Tuning an antibody against an HTH deoR-type domain

The target, an HTH deoR-type domain-containing protein, had this sequence: MAVDFYKDRFTEENLKKSGLNERQIKAVIYVKEKRKITNRDYQKEFSVSRQTATRDLTELVEKKLFKLQGTGKRDISYLLRAEQMRHK

The starting binder was an antibody Fv with these heavy and light variable domains: VH: QVQLVQSGAEVKKPGSSVKVSCKASGGTFSDLGISWVRQAPGQGLEWMGGINPKSGSTNYAQKFQGRVTITADESTSTAYMELSSLRSEDTAVYYCARNYIMSVDDEEDVWGQGTTVTVSS VL: QSVLTQPPSVSEAPRQRVTISCSGSSSNIDDILFNWYQQLPGKAPKLLIYYNNDRPSGVSDRFSGSKSGTSASLAISGLQSEDEADYYCAALDLGTSSVVFGGGTQLTVL

Backbone model:
């Protein structure tokens, strides 16, 4: 499918080069498998506060690894950026 | 290419309500949702809120909480914004936009043509 | 009233570079992303920059965005007459799931 044409930027080796902390690396791997992650999923998965989850997730967006989907408060999800999954 | 087509201009009295529609044409809504933004004459943009049409999940700007209701009908690809208890300050052009403004995809930034609502006594 | 402050107007000569500032009050600095919108006279707004510094497909690389703390900046290089428009920043507060627009900046190309 389309995935077969992507240069996989989201390997653990490549992610270590991006200056991410261990939670953030695991979150990217989580989203490769689960398609998306919410702030609440992040808090539960990594045993962190809402504020820490927001900070970690926002950095992943700023580093162009994640994008947002949804309408806010109950529905915002973080997904992998499509262009980061494709060969450029 | 998706287009957003909004309902026509409205003239309303203070204290009444207005309901503006926003229909997706040439495509369907996206998971990114629909936002509503208004602009009073000679003024800037003001975010009102948004909805995910598939889940029905909404989020409203604090200023409009309690006066605005945003809904969507996925089967007709139409979103609605209803603003109640209208005042003269609500006179504005009302826009709908695909990509809920907070949740953007660079290939899906589409705005409606705007709906002028005039509130006069 | 807006919590994002933009200069009401800026002007610069053709082919030069201009920057438009967008200053917010500090709160959860790490939780804010910025978008920029261009609004031509009589038209709906158009997304110009999202997530601080990304450009949508079809937006010229003469437009660039940056974030510093609770503030953002839009830079436009190689100014052209068609760049005359109003420009709005928007702060996306991910901690509160809220959006606020700046007051807008009118750009004139002299």
């Amino acid at each position: 499918m389309a995935v077969d044409f992507y240069k996989d930027r989201f390997t653990e080796e490549n992610l270590k080069k991006s200056g991410l902390n261990e939670r953030q690396i695991k979150a990217v791997i989580y989203v490769k498998e689960k398609r998306k992650i919410t702030n609440r999923d992040y808090q539960k998965e990594f045993s962190v506060s809402r504020q820490t989850a927001t900070r970690d997730l926002t950095e992943l967006v700023e580093k162009k690894l994640f994008k947002l989907q949804g309408t806010g408060k109950r529905d915002i999800s973080y997904l992998l950026r499509a262009e980061q999954m494709r060969h450029k | 290419q998706v287009q957003l087509v909004q309902s026509g201009a409205e003239v309303k009295k203070p204290g009444s309500s207005v309901k503006v529609s926003c229909k997706a044409s040439g495509g369907t809504f996206s998971d990114l949702g629909i936002s509503w933004v208004r602009q009073a004459p000679g003024q800037g943009l003001e975010w009102m809120g948004g909805i995910n049409p598939k889940s029905g999940s909404t989020n409203y700007a604090q200023k409009f909480q309690g006066r605005v209701t945003i809904t969507a009908d996925e089967s007709t690809s139409t979103a609605y914004m209803e603003l109640s208890s209208l005042r003269s300050e609500d006179t504005a052009v009302y826009y709908c936009a695909r990509n809920y403004i907070m949740s953007v995809d660079d290939e899906e930034d589409v705005w409606g043509q705007g709906t002028t609502v005039t509130v006069s006594s | 009233q807006s919590v994002l402050t933009q200069p009401p107007s800026v002007s610069e000569a053709p082919r030069q570079r201009v920057t438009i500032s967008c200053s917010g009050s500090s709160s959860n600095i790490d939780d804010i992303l910025f978008n920029w919108y261009q609004q031509l006279p009589g038209k709906a707004p158009k997304l110009l920059i999202y997530y601080n510094n990304d450009r949508p497909s079809g937006v010229s690389d003469r437009f660039s965005g940056s974030k510093s703390g609770t503030s953002a900046s839009l830079a436009i290089s190689g100014l052209q007459s068609e760049d005359e428009a109003d420009y709005y920043c928007a702060a996306l507060d991910l901690g509160t799931s809220s959006v606020v627009f700046g007051g807008g900046t009118q750009l004139t190309v002299l």

The site ran from a helical stretch of the target (R50 to E62), through K64 and a strand (F66 to Q69), to a loop (G70 to I76) and R81. The light chain covered the helix and much of the strand, while the heavy chain mainly faced Q69 and the loop. Binder residues carry the prefix H: or L:, target residues have none, and numbering is sequential along each chain. All structures and binding effects here were predicted by computer, not measured in a lab.

The first mutant carried H:L32P in CDR-H1, where the leucine had rested against Q69. Predicted binding stayed about the same, so the starting design remained the running best. The proline made no lasting contact and L:N52 lost its hydrogen bond to E62, but H:S103 gained one to the L68 backbone, which may have compensated.

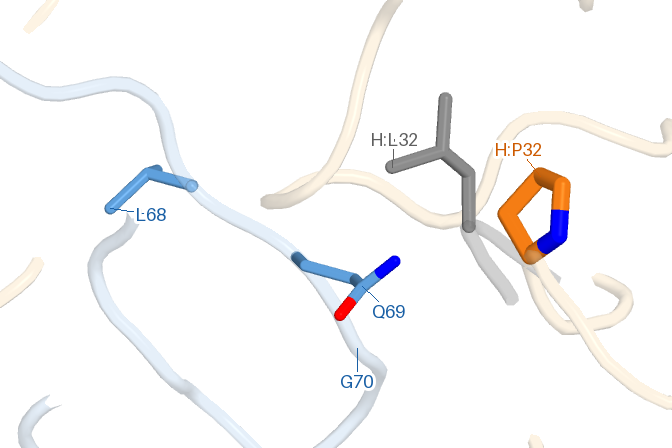
H:L32P near L68, Q69 and G70, with the old side chain gray, the new one orange and target residues blue. In every panel, a dashed line is a polar contact in that particular model; a bond that most other predictions lack is treated as absent in the text.

In CDR-H3, H:Y100L replaced a tyrosine that lay against G70 and T71. The modelled interaction got weaker. The leucine did not hold that contact, the binder shifted, and the salt bridge from L:D30 to R55 disappeared. The larger ring had probably helped to seat the antibody.

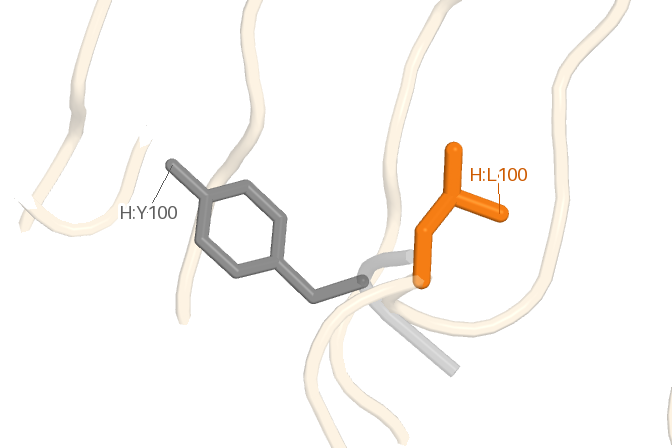
H:Y100L with the earlier binder overlaid on the new pose, and no target residue near enough to draw.

H:S103W and L:I32F introduced aromatic rings at a serine with no stable target contact and an isoleucine that grazed T58 and E62. The pair was predicted to impair binding severely. No reliable binding arrangement emerged. Crowding was a plausible cause, though either ring could have been responsible.

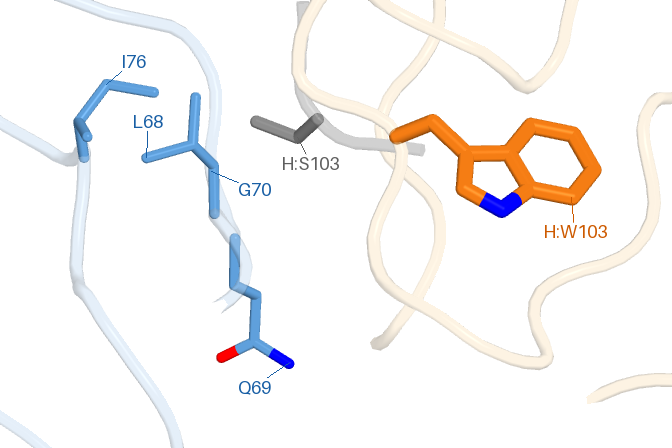
H:S103W overlaid on the earlier design's pose, beside L68, Q69, G70 and I76.

Next came L:L33S with L:N53D. The leucine had sat against T58, V61 and E62, and the asparagine had hydrogen-bonded to K64. This mutant was predicted to bind far worse, and it could not be placed on the target with confidence. Losing the leucine's nonpolar cover on the helix was a likely cost, but the effect of the added negative charge could not be separated out.

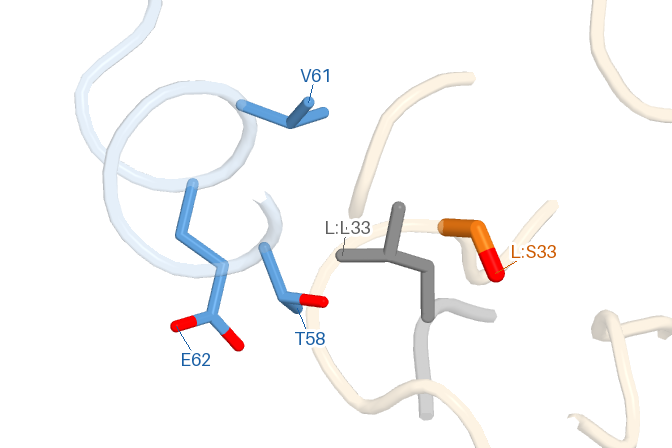
L:L33S superimposed on the earlier design's pose, with T58, V61 and E62.

H:S57N changed a serine that touched D75, while L:N53A removed the amide that bonded to K64. The modelled interface deteriorated. The new asparagine still touched D75, but the alanine lost hold of K64. Elsewhere, the H:N52 backbone gained a hydrogen bond to T71 and L:S97 lost its bond to the K73 backbone. The missing K64 bond may have mattered, although it was not tested alone.

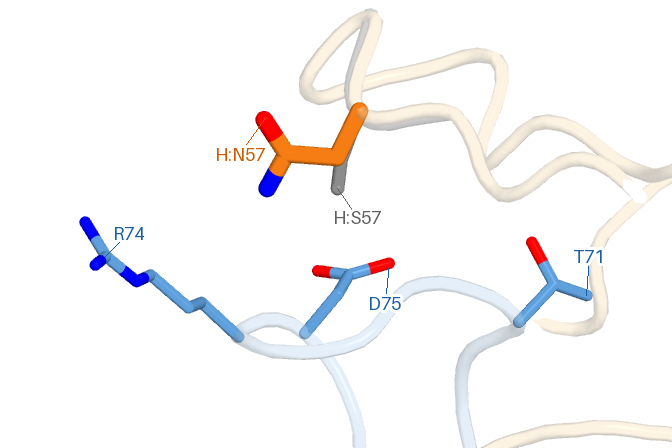
H:S57N alongside T71, R74 and D75.

L:Y50L altered a framework tyrosine that hydrogen-bonded to R81. The substitution was predicted to impair binding. Leucine has no hydroxyl to offer an arginine and made no persistent target contact, a loss that new packing between H:M102 and T71 apparently did not repay.

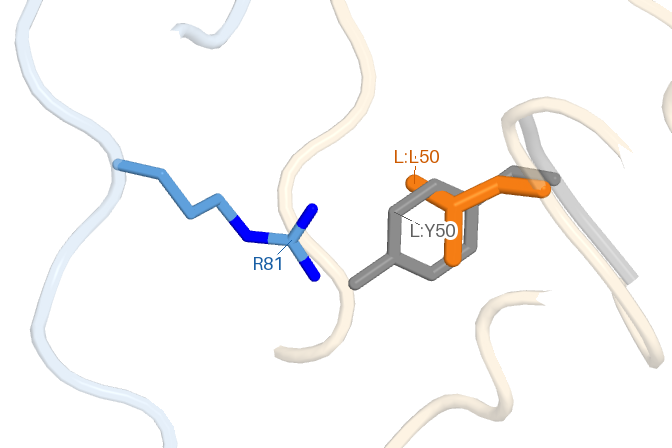
L:Y50L and the target's R81.

H:D31M and H:S103D changed an aspartate lying against Q69 and the serine that had no firm partner. The modelled interaction became much weaker. With no dependable structure of the complex, there were no contacts to explain why. A charge at H:103 may have been hard to accommodate, but the methionine was not ruled out.

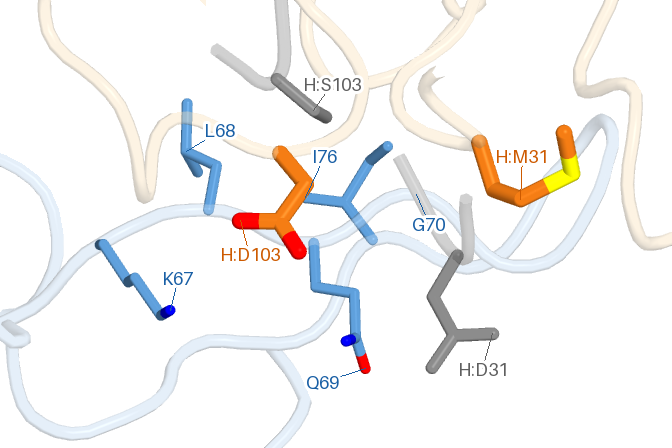
H:S103D and H:D31M, shown with K67, L68, Q69, G70 and I76.

In CDR-H2, H:I51H replaced an isoleucine that only brushed T71. The mutant was predicted to bind much worse, and its position on the target was uncertain. So faint a contact did not explain the result. This position usually points into an antibody's own core, so a polar ring may have disturbed the support for the loop.

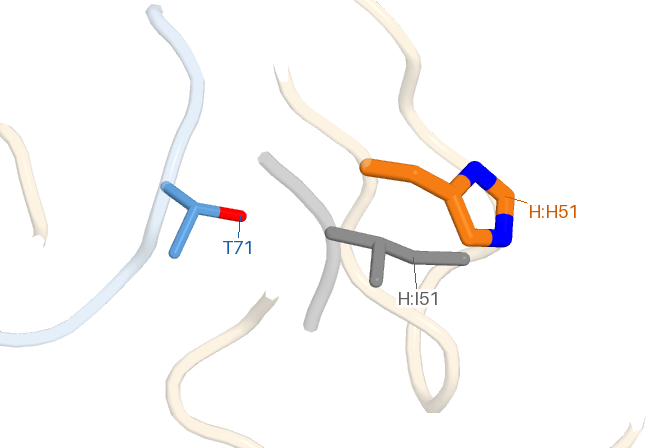
H:I51H next to T71.

H:G33V added a side chain where glycine had made no consistent contact, and H:M102F replaced a methionine that rested on L68. The modelled interface improved, and this mutant became the running best. The valine packed against G70 and T71, and the phenylalanine against G70, T71, G72 and I76. H:N59 also reached T71, L:S97 switched its hydrogen bond from the K73 backbone to that of G72, and H:N52 let go of D75. Glycines leave a loop's backbone exposed, which probably suited close nonpolar packing, but neither substitution could be credited alone.

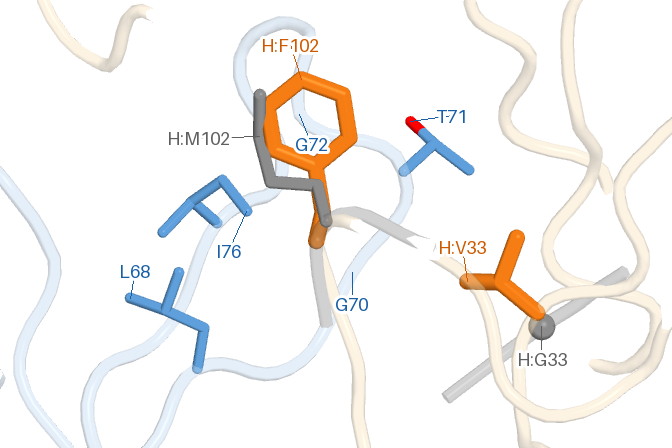
H:M102F and H:G33V with L68, G70, T71, G72 and I76.

On that background, H:S103G trimmed a serine that now skimmed L68 and G70, and L:D31H replaced an aspartate that touched T54. The modelled interaction got stronger, and both substitutions were carried forward in the new running best. The histidine lay along Q51, T54 and R55 and hydrogen-bonded to the Q51 backbone. The glycine only grazed L68, which L:L94 now packed against. Wider coverage of the helix, extra room in CDR-H3, or both could have explained the gain.

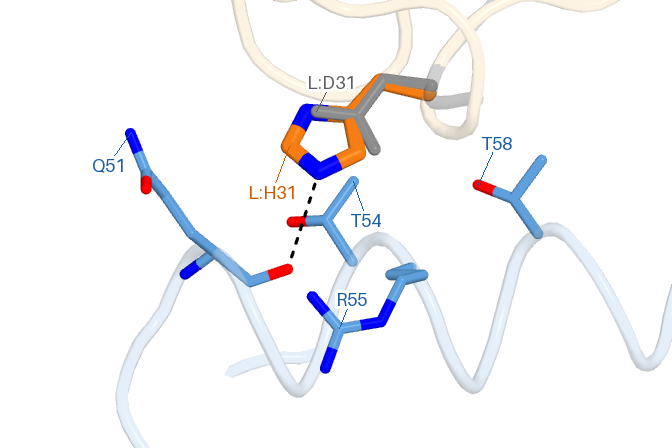
L:D31H beside Q51, T54, R55 and T58.

H:F102H put a polar ring in place of the phenylalanine, which in the running best lay on T71 and G72. Predicted binding hardly moved, and phenylalanine stayed. The histidine packed on T71 and hydrogen-bonded to it, perhaps offsetting the lost contacts of L:S97 with the G72 backbone and H:N59 with K73.

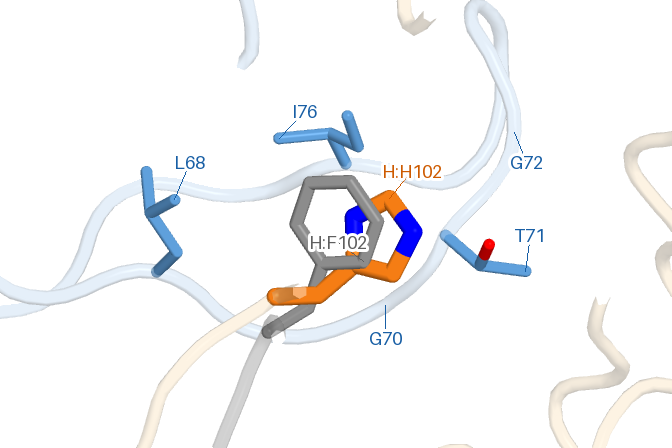
H:F102H amid L68, G70, T71, G72 and I76.

H:D106Q was paired with L:Y51M. The aspartate had been only marginally in contact with K67, whereas the tyrosine had packed against V61, K67 and L68 and hydrogen-bonded to the L68 backbone. The modelled interface deteriorated sharply. The methionine kept V61 and made a backbone hydrogen bond to K64, but lost K67 and L68, while the glutamine merely brushed Q84. Contacts with G72 and K73 also fell away. Losing the tyrosine seemed the likelier cause, though the pairing left that open.

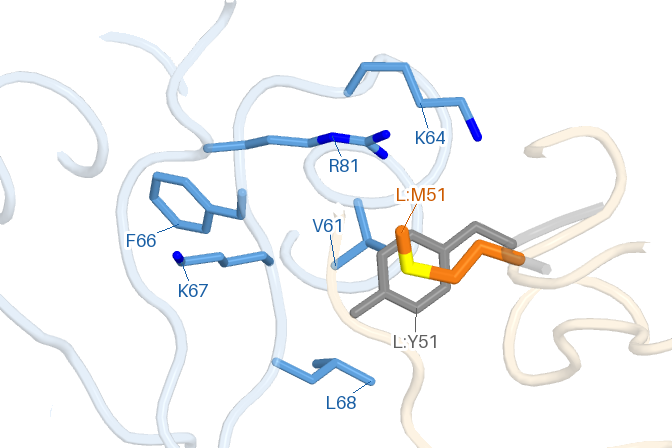
L:Y51M with V61, K64, F66, K67, L68 and R81.

L:Y51F removed just the hydroxyl from that same tyrosine, leaving the ring that had faced V61, K67 and L68. The mutant was predicted to bind worse. Phenylalanine still packed on V61 and L68, but the K67 contact and the backbone hydrogen bond were gone. This suggested that the strand needed a polar anchor as well as a ring.

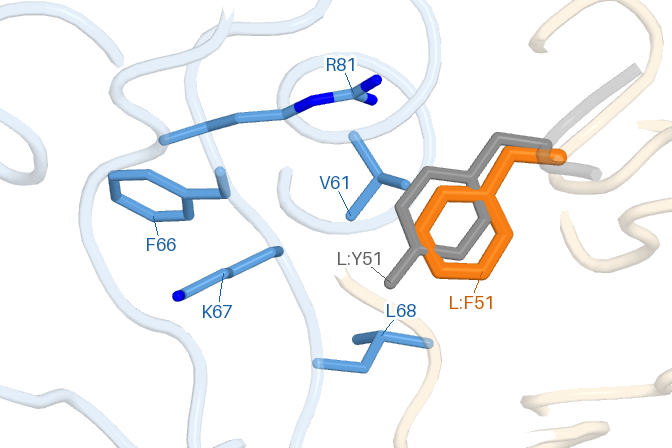
L:Y51F near V61, F66, K67, L68 and R81.

In CDR-L3, L:S97P replaced a serine that touched G72 and K73 and hydrogen-bonded to the G72 backbone. The substitution was predicted to improve binding and joined the running best. Proline gave up the hydrogen bond and nestled against K73 and I76, while H:N59 lost touch with K73 and H:F102 with G72. Its nonpolar ring probably suited the isoleucine and the lysine's carbon chain, and it may also have stiffened the binder's loop.

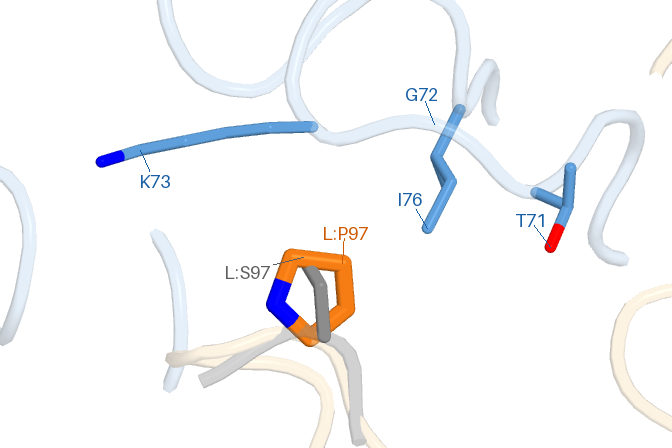
L:S97P with T71, G72, K73 and I76.

H:F102M restored the original methionine at a position that now packed on T71 and I76 and shared a backbone-to-backbone hydrogen bond with G70. The modelled interaction was essentially unchanged, so phenylalanine was retained. Methionine kept the packing without the G70 bond, and H:S55 gained a hydrogen bond to D75. An aromatic ring thus seemed unnecessary in this background.

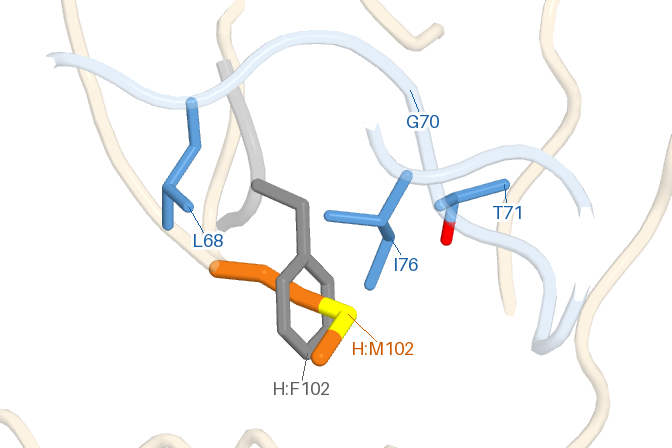
H:F102M alongside L68, G70, T71 and I76.

H:D31N neutralized the aspartate that rested against Q69. The mutant was predicted to bind about as well as the running best and was not kept. The asparagine only skimmed Q69, suggesting that neither the charge nor the contact contributed much.

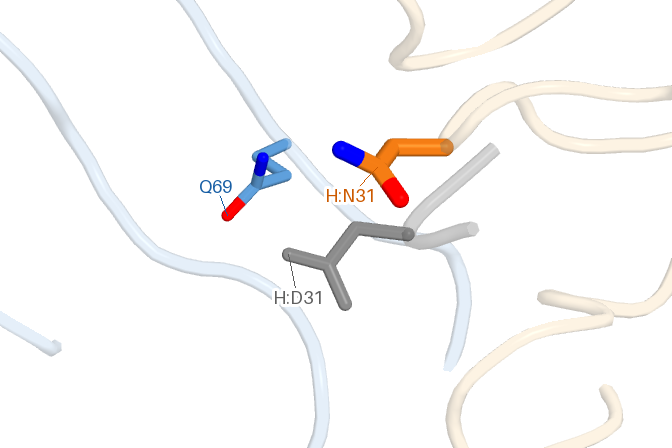
H:D31N beside Q69.

H:D31H replaced that same Q69 neighbor, together with H:D106E at an aspartate that had no regular target partner. The modelled interface neither improved nor deteriorated appreciably, and the running best stood. Neither new side chain held a target contact, although L:D54 gained packing on K64. Both positions appeared to be peripheral.

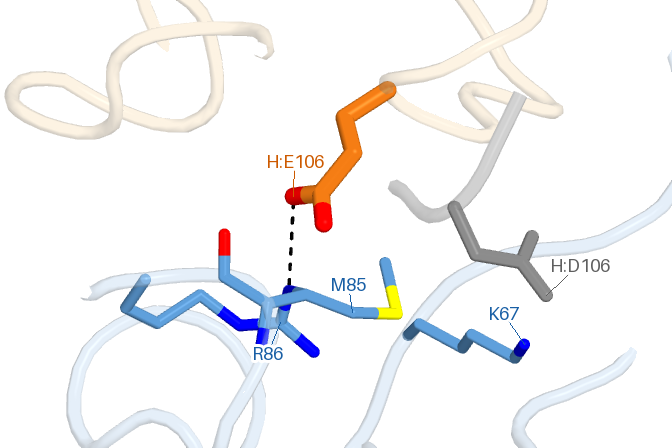
H:D106E with K67, M85 and R86.

The best design overall carried H:G33V, H:M102F, H:S103G, L:D31H and L:S97P. It was predicted to bind far better than the starting antibody, with a confidently modelled interface and these sequences: VH: QVQLVQSGAEVKKPGSSVKVSCKASGGTFSDLVISWVRQAPGQGLEWMGGINPKSGSTNYAQKFQGRVTITADESTSTAYMELSSLRSEDTAVYYCARNYIFGVDDEEDVWGQGTTVTVSS VL: QSVLTQPPSVSEAPRQRVTISCSGSSSNIDHILFNWYQQLPGKAPKLLIYYNNDRPSGVSDRFSGSKSGTSASLAISGLQSEDEADYYCAALDLGTPSVVFGGGTQLTVL

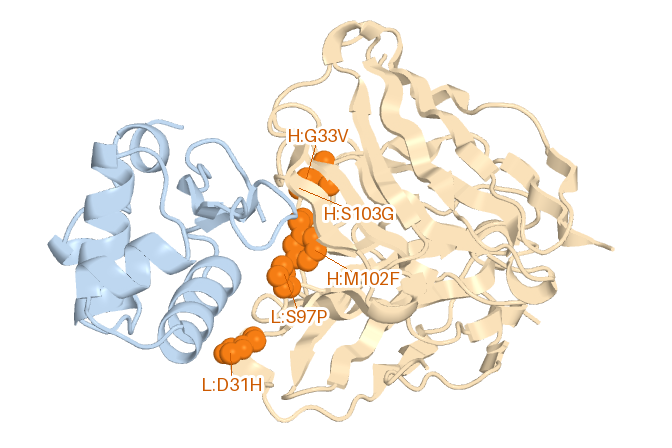
The whole final complex, with the target pale blue, the binder pale orange and side chains that differ from the start as orange spheres.

Along the target's helix, the predictions favored a leucine at L:33 over T58, V61 and E62, and a histidine at L:31 along Q51, T54 and R55, though both were tested only in pairs. The strand and R81 called for tyrosines, with L:Y51 bonding to the L68 backbone and L:Y50 to R81. Polar partners surrounded these in the final model: L:N53 bonded to K64, L:D54 formed salt bridges with K64 and R81, H:D105 did so with K67 and R81, and L:N52 and L:K67 met E62.

For the loop from G70 to I76, the predictions favored close, largely nonpolar packing from valine at H:33, proline at L:97 and a sizeable side chain at H:102, where phenylalanine, methionine and histidine fared similarly. They argued against removing the hydroxyl at L:51, putting leucine at L:50 or H:100, and placing histidine at H:51. More tentatively, because the evidence came from paired substitutions, they favored keeping asparagine at L:53 and avoiding bulk or charge at H:103.